User: The target is a cupin type-2 domain-containing protein from Actinomycetota, possibly just one domain of it. Its site spans strands, loops and short helical stretches, and the binder is a nanobody.

Target sequence: MTDSGPWTVRNLREIDDAAAGHGFGEIQEARFASKELEATRTGLSLQRIKPDRSSAFAHRHREAEEIYVVLSGSGHAHLDGETIELRPLDALRVAPAVVRSFAAGPDGLELLALGAAHPGDAELIPPAG

Starting nanobody, numbered sequentially rather than by an antibody scheme: QVQLQESGGGSVQAGGSLKLSCAASGRSLSTYAVGWFRQAPGQDREFVATIFRNGGTNYADSVKGRFTISRDNAKNTGYLQMNSLKPEDTAVYYCAALTLSYFGTPELIAYWGQGTQVTVSS

This is the structural model for those sequences.
Amino acid sequence: MTDSGPWTVRNLREIDDAAAGHGFGEIQEARFASKELEATRTGLSLQRIKPDRSSAFAHRHREAEEIYVVLSGSGHAHLDGETIELRPLDALRVAPAVVRSFAAGPDGLELLALGAAHPGDAELIPPAG
Amino acid sequence: QVQLQESGGGSVQAGGSLKLSCAASGRSLSTYAVGWFRQAPGQDREFVATIFRNGGTNYADSVKGRFTISRDNAKNTGYLQMNSLKPEDTAVYYCAALTLSYFGTPELIAYWGQGTQVTVSS
């Protein structure tokens, strides 16, 4: 039998904000749930871009498709040079190779990010600006 | 894990220049993005510049046009050239090796150096 049971429940707001620890607390919050949920195949994070700020980094993947769901606020995504406006409950699918980053409107932008787990799959990229 | 040591800090008058170095050991720096951050007394640590594995760069607005980040993977060292220095650039400067976790959605992981003081007098 595995060490973990067949389910795990965690409240995402109770997971520590990793962005503050890396010097980006003025720009964003990032709460990474996969380890806390003992997930092995699915990634999940709760992310927030603070009012009128933009992501410090963009990224892309080799394999993983990601889906983002807007929980609150407003802003836009930068996707390979295109800009897409975002509103609450918008769901955004991003193919692996697309370089993505986000910018928040005046109320901030809060997102869930979901993707398949792939070791060594992600690359840091300069943000669109 | 990667260990980082900054050097090249010091005192200069406004308008002067300094070049900071970030020597890595324990791991190759080539697998990381390299960042520079700074912290003035009583302030939070602030982003200055990043050079990515693909050679692309990103700069804070306050230093754009004055600072240049670079790296030399053969020497396992990152650099920050700081020109046209102003008193408000006074801070402890930290380099960081930056990478992403690979569990589902990416998580930023930073390995920090010890810091080097830069003081710019008017």
């Amino acid at each position: 039998m595995t060490d973990s049971g067949p389910w795990t429940v965690r409240n995402l707001r109770e997971i520590d904000d990793a962005a503050a620890g890396h010097g980006f607390g003025e720009i964003q919050e990032a709460r990474f749930a996969s380890k806390e949920l003992e997930a092995t195949r699915t990634g999940l994070s709760l992310q927030r871009i603070k009012p009128d700020r933009s992501s410090a980094f963009a990224h892309r993947h080799r394999e993983a498709e990601e889906i983002y769901v807007v929980l609150s606020g407003s802003g836009h995504a930068h996707l390979d040079g295109e800009t897409i406006e975002l509103r609450p409950l918008d769901a955004l699918r991003v193919a692996p190779a697309v370089v993505r980053s986000f910018a928040a409107g005046p109320d901030g932008l809060e997102l869930l990010a979901l993707g398949a787990a792939h070791p060594g799959d992600a690359e840091l990229i300069p943000p669109a600006g | 894990q990667v260990q980082l040591q900054e050097s090249g800090g010091g005192s200069v008058q406004a308008g002067g220049s300094l070049k900071l170095s970030c020597a890595a050991s324990g791991r190759s720096l080539s697998t990381y993005a390299v960042g520079w951050f700074r912290q003035a007394p009583g302030q939070d640590r602030e982003f200055v510049a990043t050079i990515f594995r693909n050679g692309g760069t990103n700069y804070a607005d306050s230093v754009k046009g004055r600072f240049t980040i670079s790296r030399d993977n053969a020497k396992n060292t990152g650099y920050l050239q700081m020109n046209s220095l102003k008193p408000e650039d006074t801070a402890v400067y930290y380099c960081a090796a930056l990478t992403l976790s690979y569990f589902g959605t990416p998580e930023l992981i930073a390995y920090w150096g010890q810091g080097t003081q830069v003081t710019v007098s008017s």

Expert: Every structure and outcome here comes from computational prediction, not measurement. Each candidate mutates the incumbent, the best nanobody so far, and is compared with it.

User: What does p.Gly104Gln do in CDR3?

Expert: Gly104 grazes target Gly43, Gly115, Ala116 and Ala117. Predicted binding is weaker with glutamine. No reliable pose emerges, so a lack of room for the side chain is only a guess.

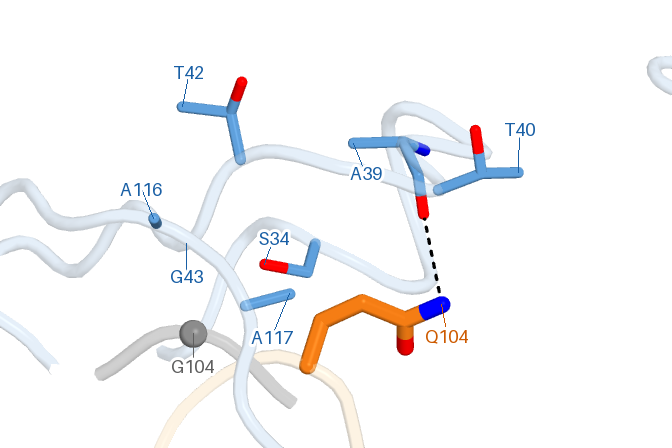
The p.Gly104Gln site, with the old residue gray, the new one orange and target residues, including Gly43, Ala116 and Ala117, blue. In every panel, a dashed line is a polar contact in that particular model; the discussion ignores those that don't recur across predictions.

User: And p.Ala110Gln, in the same loop?

Expert: Ala110 rests against target His22. Computed binding goes up, making this the incumbent. Gln110 keeps the contact and hydrogen-bonds to the His22 backbone, so its longer, polar side chain probably helps. Binder Phe47 and Asn58 also gain hydrogen bonds to the backbones of target Gly23 and Ala56, respectively.

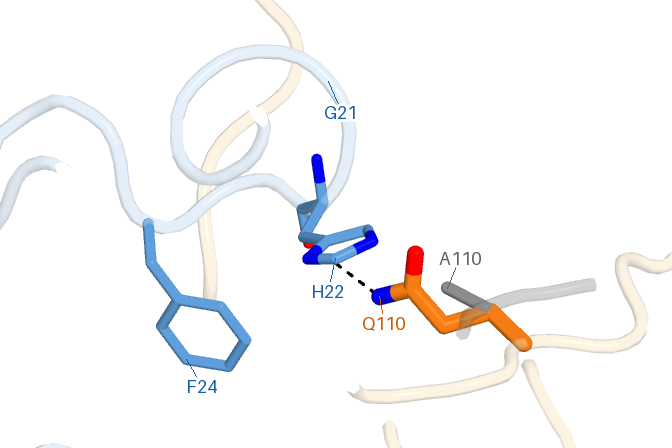
Mutation p.Ala110Gln beside target Gly21, His22 and Phe24.

User: What about p.Thr99Gln with p.Tyr102Asn?

Expert: In CDR3, Thr99 brushes target Leu124, while Tyr102 contacts His61, Ala64, Ala116 to His118 and Asp121, and hydrogen-bonds to the Ala116 backbone. This candidate is expected to be a stronger binder, and both mutations carry forward. Gln99 still only brushes Leu124. Asn102 hydrogen-bonds to target His61 and Asp121 and pairs backbones with His118, although binder Leu108 loses its backbone bond to His22. A compact amide may suit this polar patch, but the pair alone cannot assign credit.

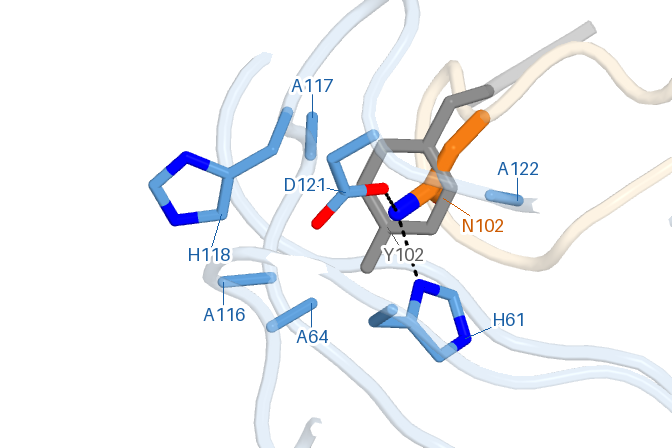
Mutation p.Tyr102Asn among target His61, His118 and Asp121.

User: How does p.Leu100Phe fare?

Expert: Leu100, in CDR3, nestles among target Phe57, His59, Ala122, Glu123 and Leu124. Computed binding goes down. Phenylalanine reaches the same residues, but binder Asn102 trades its hold on target His118 for a bond to Gly120, and binder Asn54 leaves Pro126. The bulkier ring may displace its neighbours.

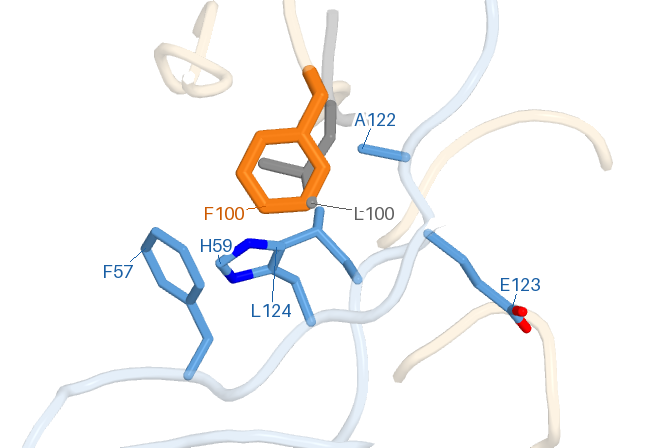
Mutation p.Leu100Phe with target Phe57, His59 and Leu124.

User: Suppose p.Phe52Thr comes with p.Phe103Ile?

Expert: Phe52, in CDR2, lies against target Phe57 and Leu124 through Pro127; Phe103, in CDR3, meets Pro119. Predicted binding is far weaker. The pose shifts, both new residues make only glancing contact, and framework Phe47 loses target Gly23 and Phe24. Removing an aromatic ring from a hydrophobic patch is a plausible cause, though neither mutation is isolated.

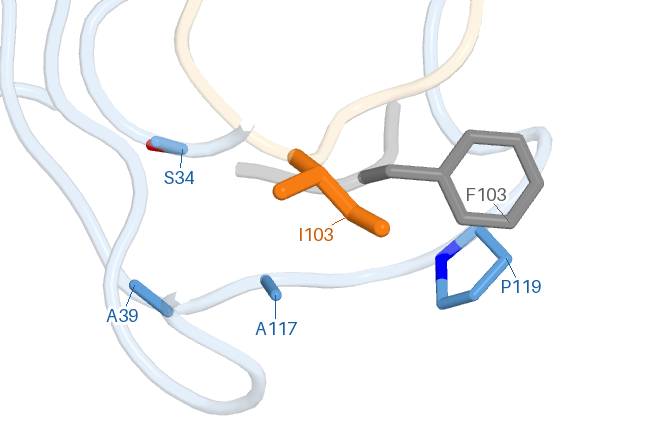
Mutation p.Phe103Ile near target Ser34, Ala117 and Pro119.

User: What does the reversal p.Asn102Tyr show?

Expert: Asn102 hydrogen-bonds to target His61, His118 and Asp121. With tyrosine back, a weaker binder is expected. The ring contacts His61, Ala64 and His118 and bonds to the Ala116 backbone, but asparagine's network is gone. Since Gln99 stays, this supports a benefit from Asn102 itself, probably through those bonds.

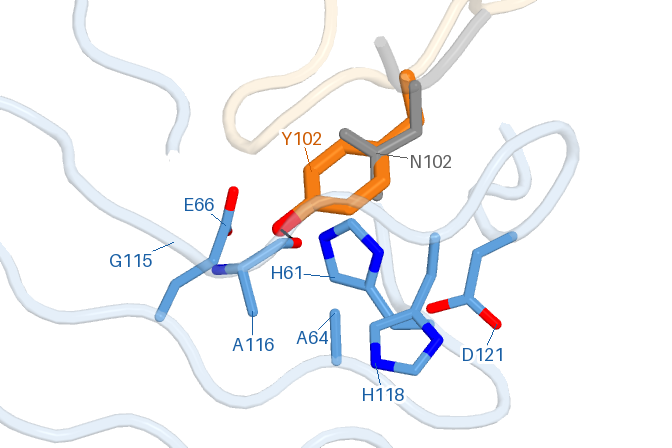
Mutation p.Asn102Tyr amid target His61, Ala116, His118 and Asp121.

User: And p.Leu98Ala plus p.Phe103Ala?

Expert: These CDR3 residues touch little: Leu98 skims target Leu124, and Phe103 leans on Pro119. Computed binding goes down sharply, and the nanobody has no dependable placement. Such modest contacts don't explain the drop; either side chain might support the loop's shape.

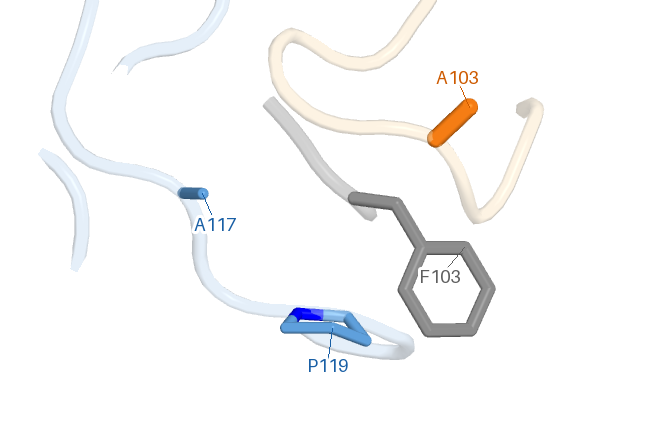
Mutation p.Phe103Ala with target Ala117 and Pro119.

User: What if p.Phe52Thr is paired with p.Leu100Phe?

Expert: Phe52 and Leu100 both contact target Phe57 and Leu124, among others. A far weaker binder is expected, with no trustworthy pose to inspect. The loss exceeds that from p.Leu100Phe alone, suggesting that the Phe52 ring matters, at least in this combination.

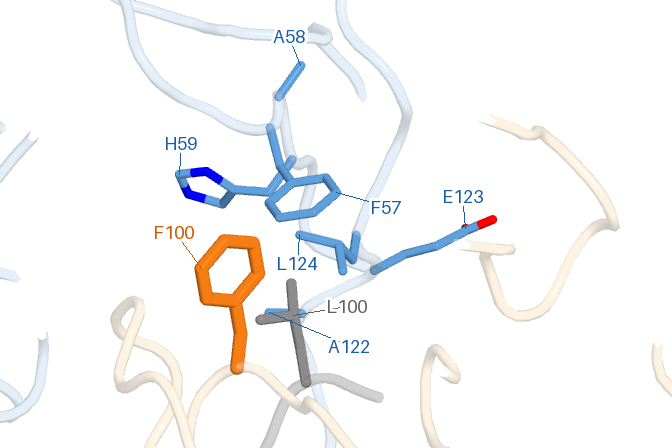
Mutation p.Leu100Phe alongside target Phe57, His59, Ala122 and Leu124.

User: How about p.Leu100Glu?

Expert: Leu100 sits against target Phe57, His59 and Ala122 through Leu124. Predicted binding becomes much weaker. Glutamate keeps His59, Ala122 and Leu124 but loses Phe57 and Glu123, and binder Pro106 parts from target His61. Burying a charge in this largely nonpolar spot, near acidic Glu123, is probably costly.

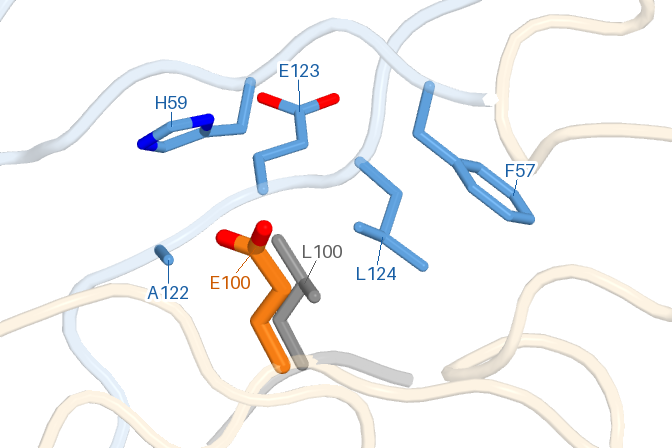
Mutation p.Leu100Glu with target Phe57, Glu123 and Leu124.

User: And p.Leu100Lys together with p.Phe103Tyr?

Expert: Leu100 occupies that same patch, and Phe103 touches target Pro119. Computed binding goes down steeply. Lys100 also loses Phe57 and Glu123, while Tyr103 meets Ala117 instead of Pro119. The patch may disfavor either charge, though the tyrosine could share responsibility.

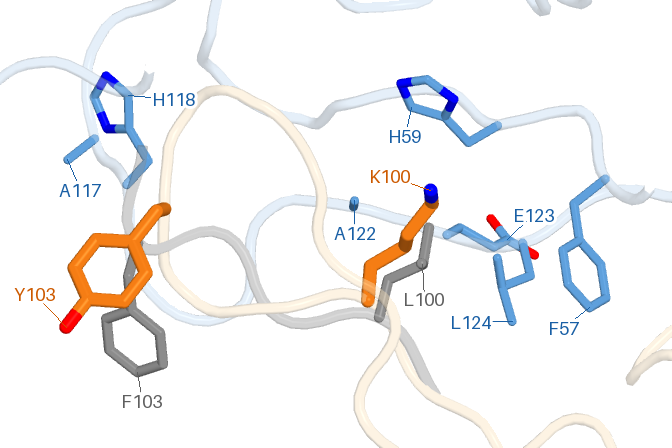
Mutations p.Leu100Lys and p.Phe103Tyr with target Phe57, His59, Ala117 and Leu124.

User: What happens with p.Leu108Pro and p.Gln110Leu?

Expert: Leu108, in CDR3, contacts target His22, Phe24, Phe57 and Leu124, and Gln110 bonds to the His22 backbone. Predicted binding is about the same, so the incumbent stays. Pro108 keeps Phe57 and His22 and adds a backbone hydrogen bond to the latter, which Leu110 merely touches. Binder Thr105 gains a bond to target Ser45. The gains and losses may cancel.

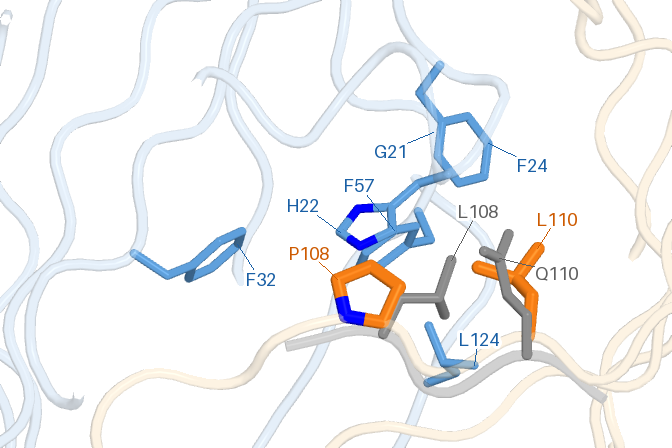
Mutations p.Leu108Pro and p.Gln110Leu near target His22, Phe24 and Phe57.

User: And p.Phe103Trp with p.Pro106Arg?

Expert: Phe103 meets target Pro119, while Pro106, also in CDR3, rests on His59 and His61. This is expected to be a weaker binder. Trp103 moves to target Thr40 and Ala117, and Arg106 retains both histidines. Binder Leu100 loses Glu123, and Asn102 fits less closely against His118, so either larger residue may be straining the loop.

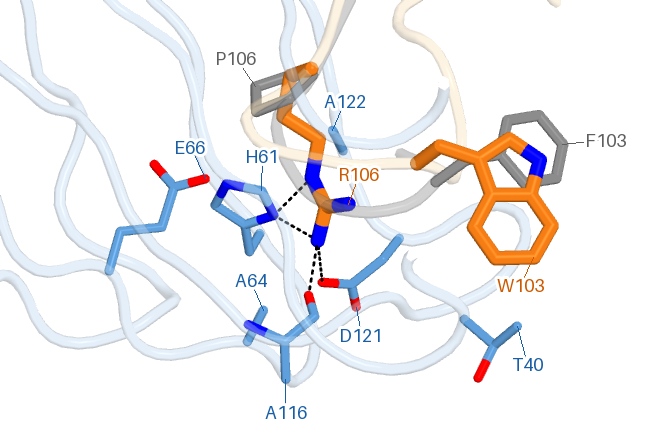
Mutations p.Phe103Trp and p.Pro106Arg with target Thr40, His61 and Glu66.

User: What comes of p.Phe52Lys plus p.Leu108Asp?

Expert: Both original residues touch target Phe57 and Leu124, with Phe52 extending to Pro127 and Leu108 to Phe24. Predicted binding is far weaker. The nanobody adopts a different pose, where Lys52 forms a salt bridge with target Glu123 and Asp108 hardly reaches Ala122 and Leu124. The ion pair apparently cannot replace the hydrophobic contact lost.

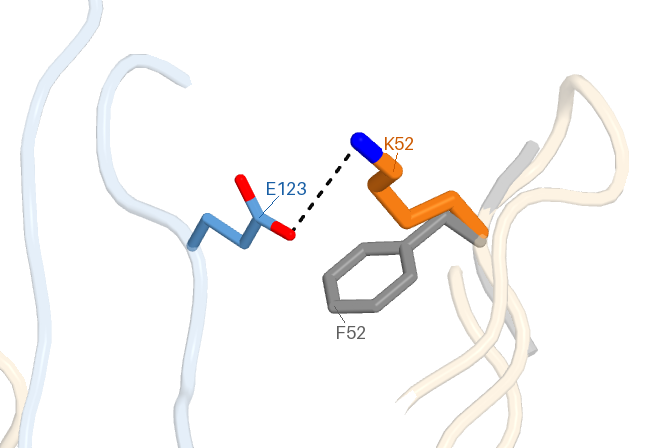
Mutation p.Phe52Lys and target Glu123, with the old binder laid onto the new pose.

User: How do p.Leu100Asn and p.Gln110Glu fare?

Expert: Leu100 fills the patch around target Phe57 and Leu124, and Gln110 bonds to His22. Computed binding goes down a long way. In a shifted pose, Asn100 retains only Ala122, and Glu110 has no lasting contact. Either could contribute: asparagine is small and polar, and glutamate cannot donate a hydrogen bond as glutamine does.

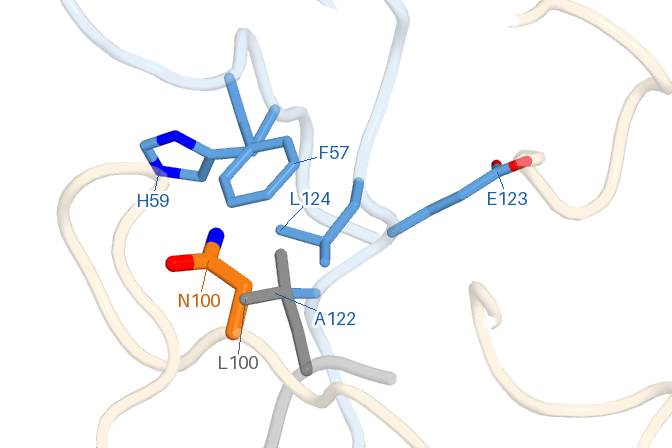
Mutation p.Leu100Asn with target Phe57, Ala122 and Leu124.

User: What about the reversal p.Gln110Ala?

Expert: Gln110 lies against target His22 and bonds to its backbone. Alanine makes predicted binding weaker. It scarcely reaches His22, and binder Glu107 loses that residue too, reinforcing the inference that glutamine's reach and hydrogen bond are useful.

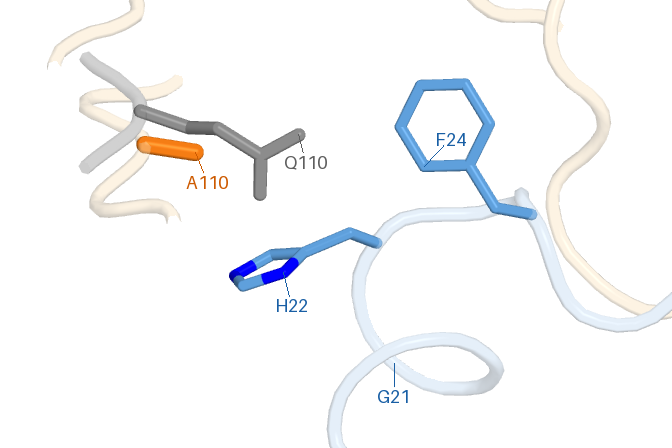
Mutation p.Gln110Ala beside target Gly21, His22 and Phe24.

User: And p.Asn54Lys with p.Phe103His?

Expert: Asn54, in CDR2, touches target Pro126, and Phe103 touches Pro119. Predicted binding is stronger, and this candidate becomes the incumbent. Lys54 and its neighbour Arg53 both form salt bridges with target Glu123, although Lys54 also approaches the target's like-charged Arg60. His103 keeps Pro119, while binder Asn102 and Gly104 gain hydrogen bonds to Ala116 and Ser34, respectively. Charge pairing may help, but the two mutations' effects cannot be separated.

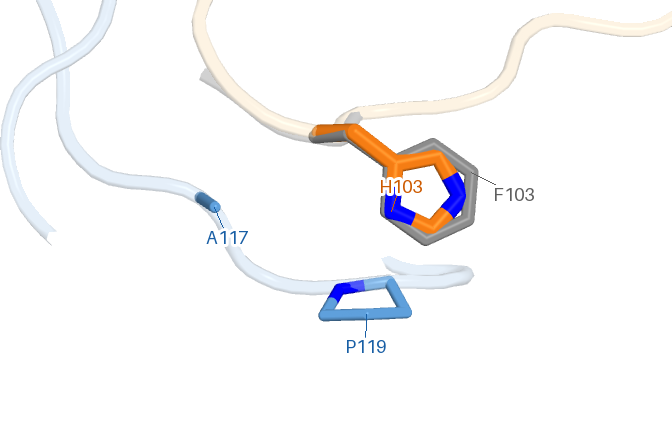
Mutation p.Phe103His with target Ala117 and Pro119.

User: What do p.Leu98His and p.Leu100Phe do together?

Expert: Leu98 just grazes target Leu124, and Leu100 now contacts Phe57, His59, Ala122 and Leu124. A much weaker binder is expected. His98 remains marginal and Phe100 adds Glu123, but binder Asn102 loses its bonds to target Ala116 and His118. As with p.Leu100Phe alone, the ring may disturb the loop, and His98 may add to the cost.

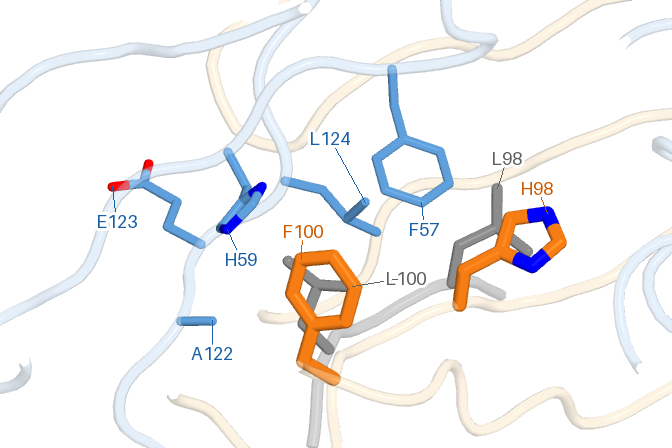
Mutations p.Leu98His and p.Leu100Phe with target Phe57, His59 and Leu124.

User: Which design is best overall?

Expert: The incumbent carrying p.Asn54Lys, p.Thr99Gln, p.Tyr102Asn, p.Phe103His and p.Ala110Gln. Its predicted binding is far stronger than the starting nanobody's, and its interface is modelled with confidence.

Final sequence: QVQLQESGGGSVQAGGSLKLSCAASGRSLSTYAVGWFRQAPGQDREFVATIFRKGGTNYADSVKGRFTISRDNAKNTGYLQMNSLKPEDTAVYYCAALQLSNHGTPELIQYWGQGTQVTVSS

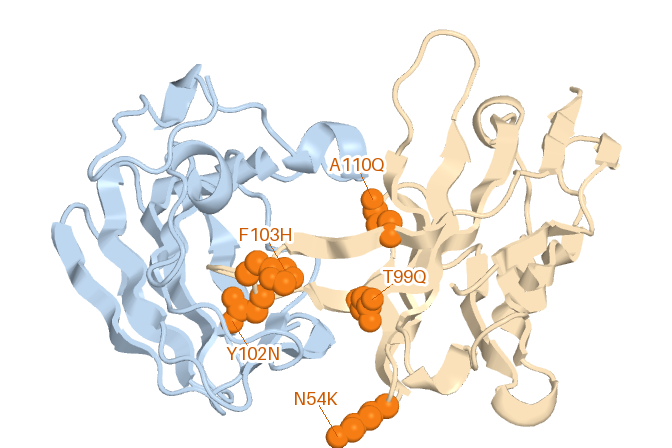
The whole final complex, with the target pale blue, the binder pale orange and side chains that differ from the start as orange spheres.

User: So what does this target want from a binder?

Expert: The predictions favor a hydrophobic centre, with binder Phe52, Leu100 and Leu108 covering target Phe57 and Leu124. Size seems to matter too, since leucine at 100 does better than phenylalanine. Framework Phe37 and Phe47 cover target Phe24, and Thr105 bonds to Ser45, though those binder positions are untested.

Around that centre, they favor well-placed polar groups: a short amide at 102 for target His118 and Asp121, and a longer one at 110 for His22, although Pro108 with Leu110 does about as well. Lysine at 54, near target Glu123, is favored together with histidine at 103.

They argue against charge or extra bulk at 100 and against glutamine in place of Gly104. On evidence from paired mutations only, they also disfavor making 52, 100 or 108 polar, trimming both 98 and 103 to alanine, and enlarging both 103 and 106.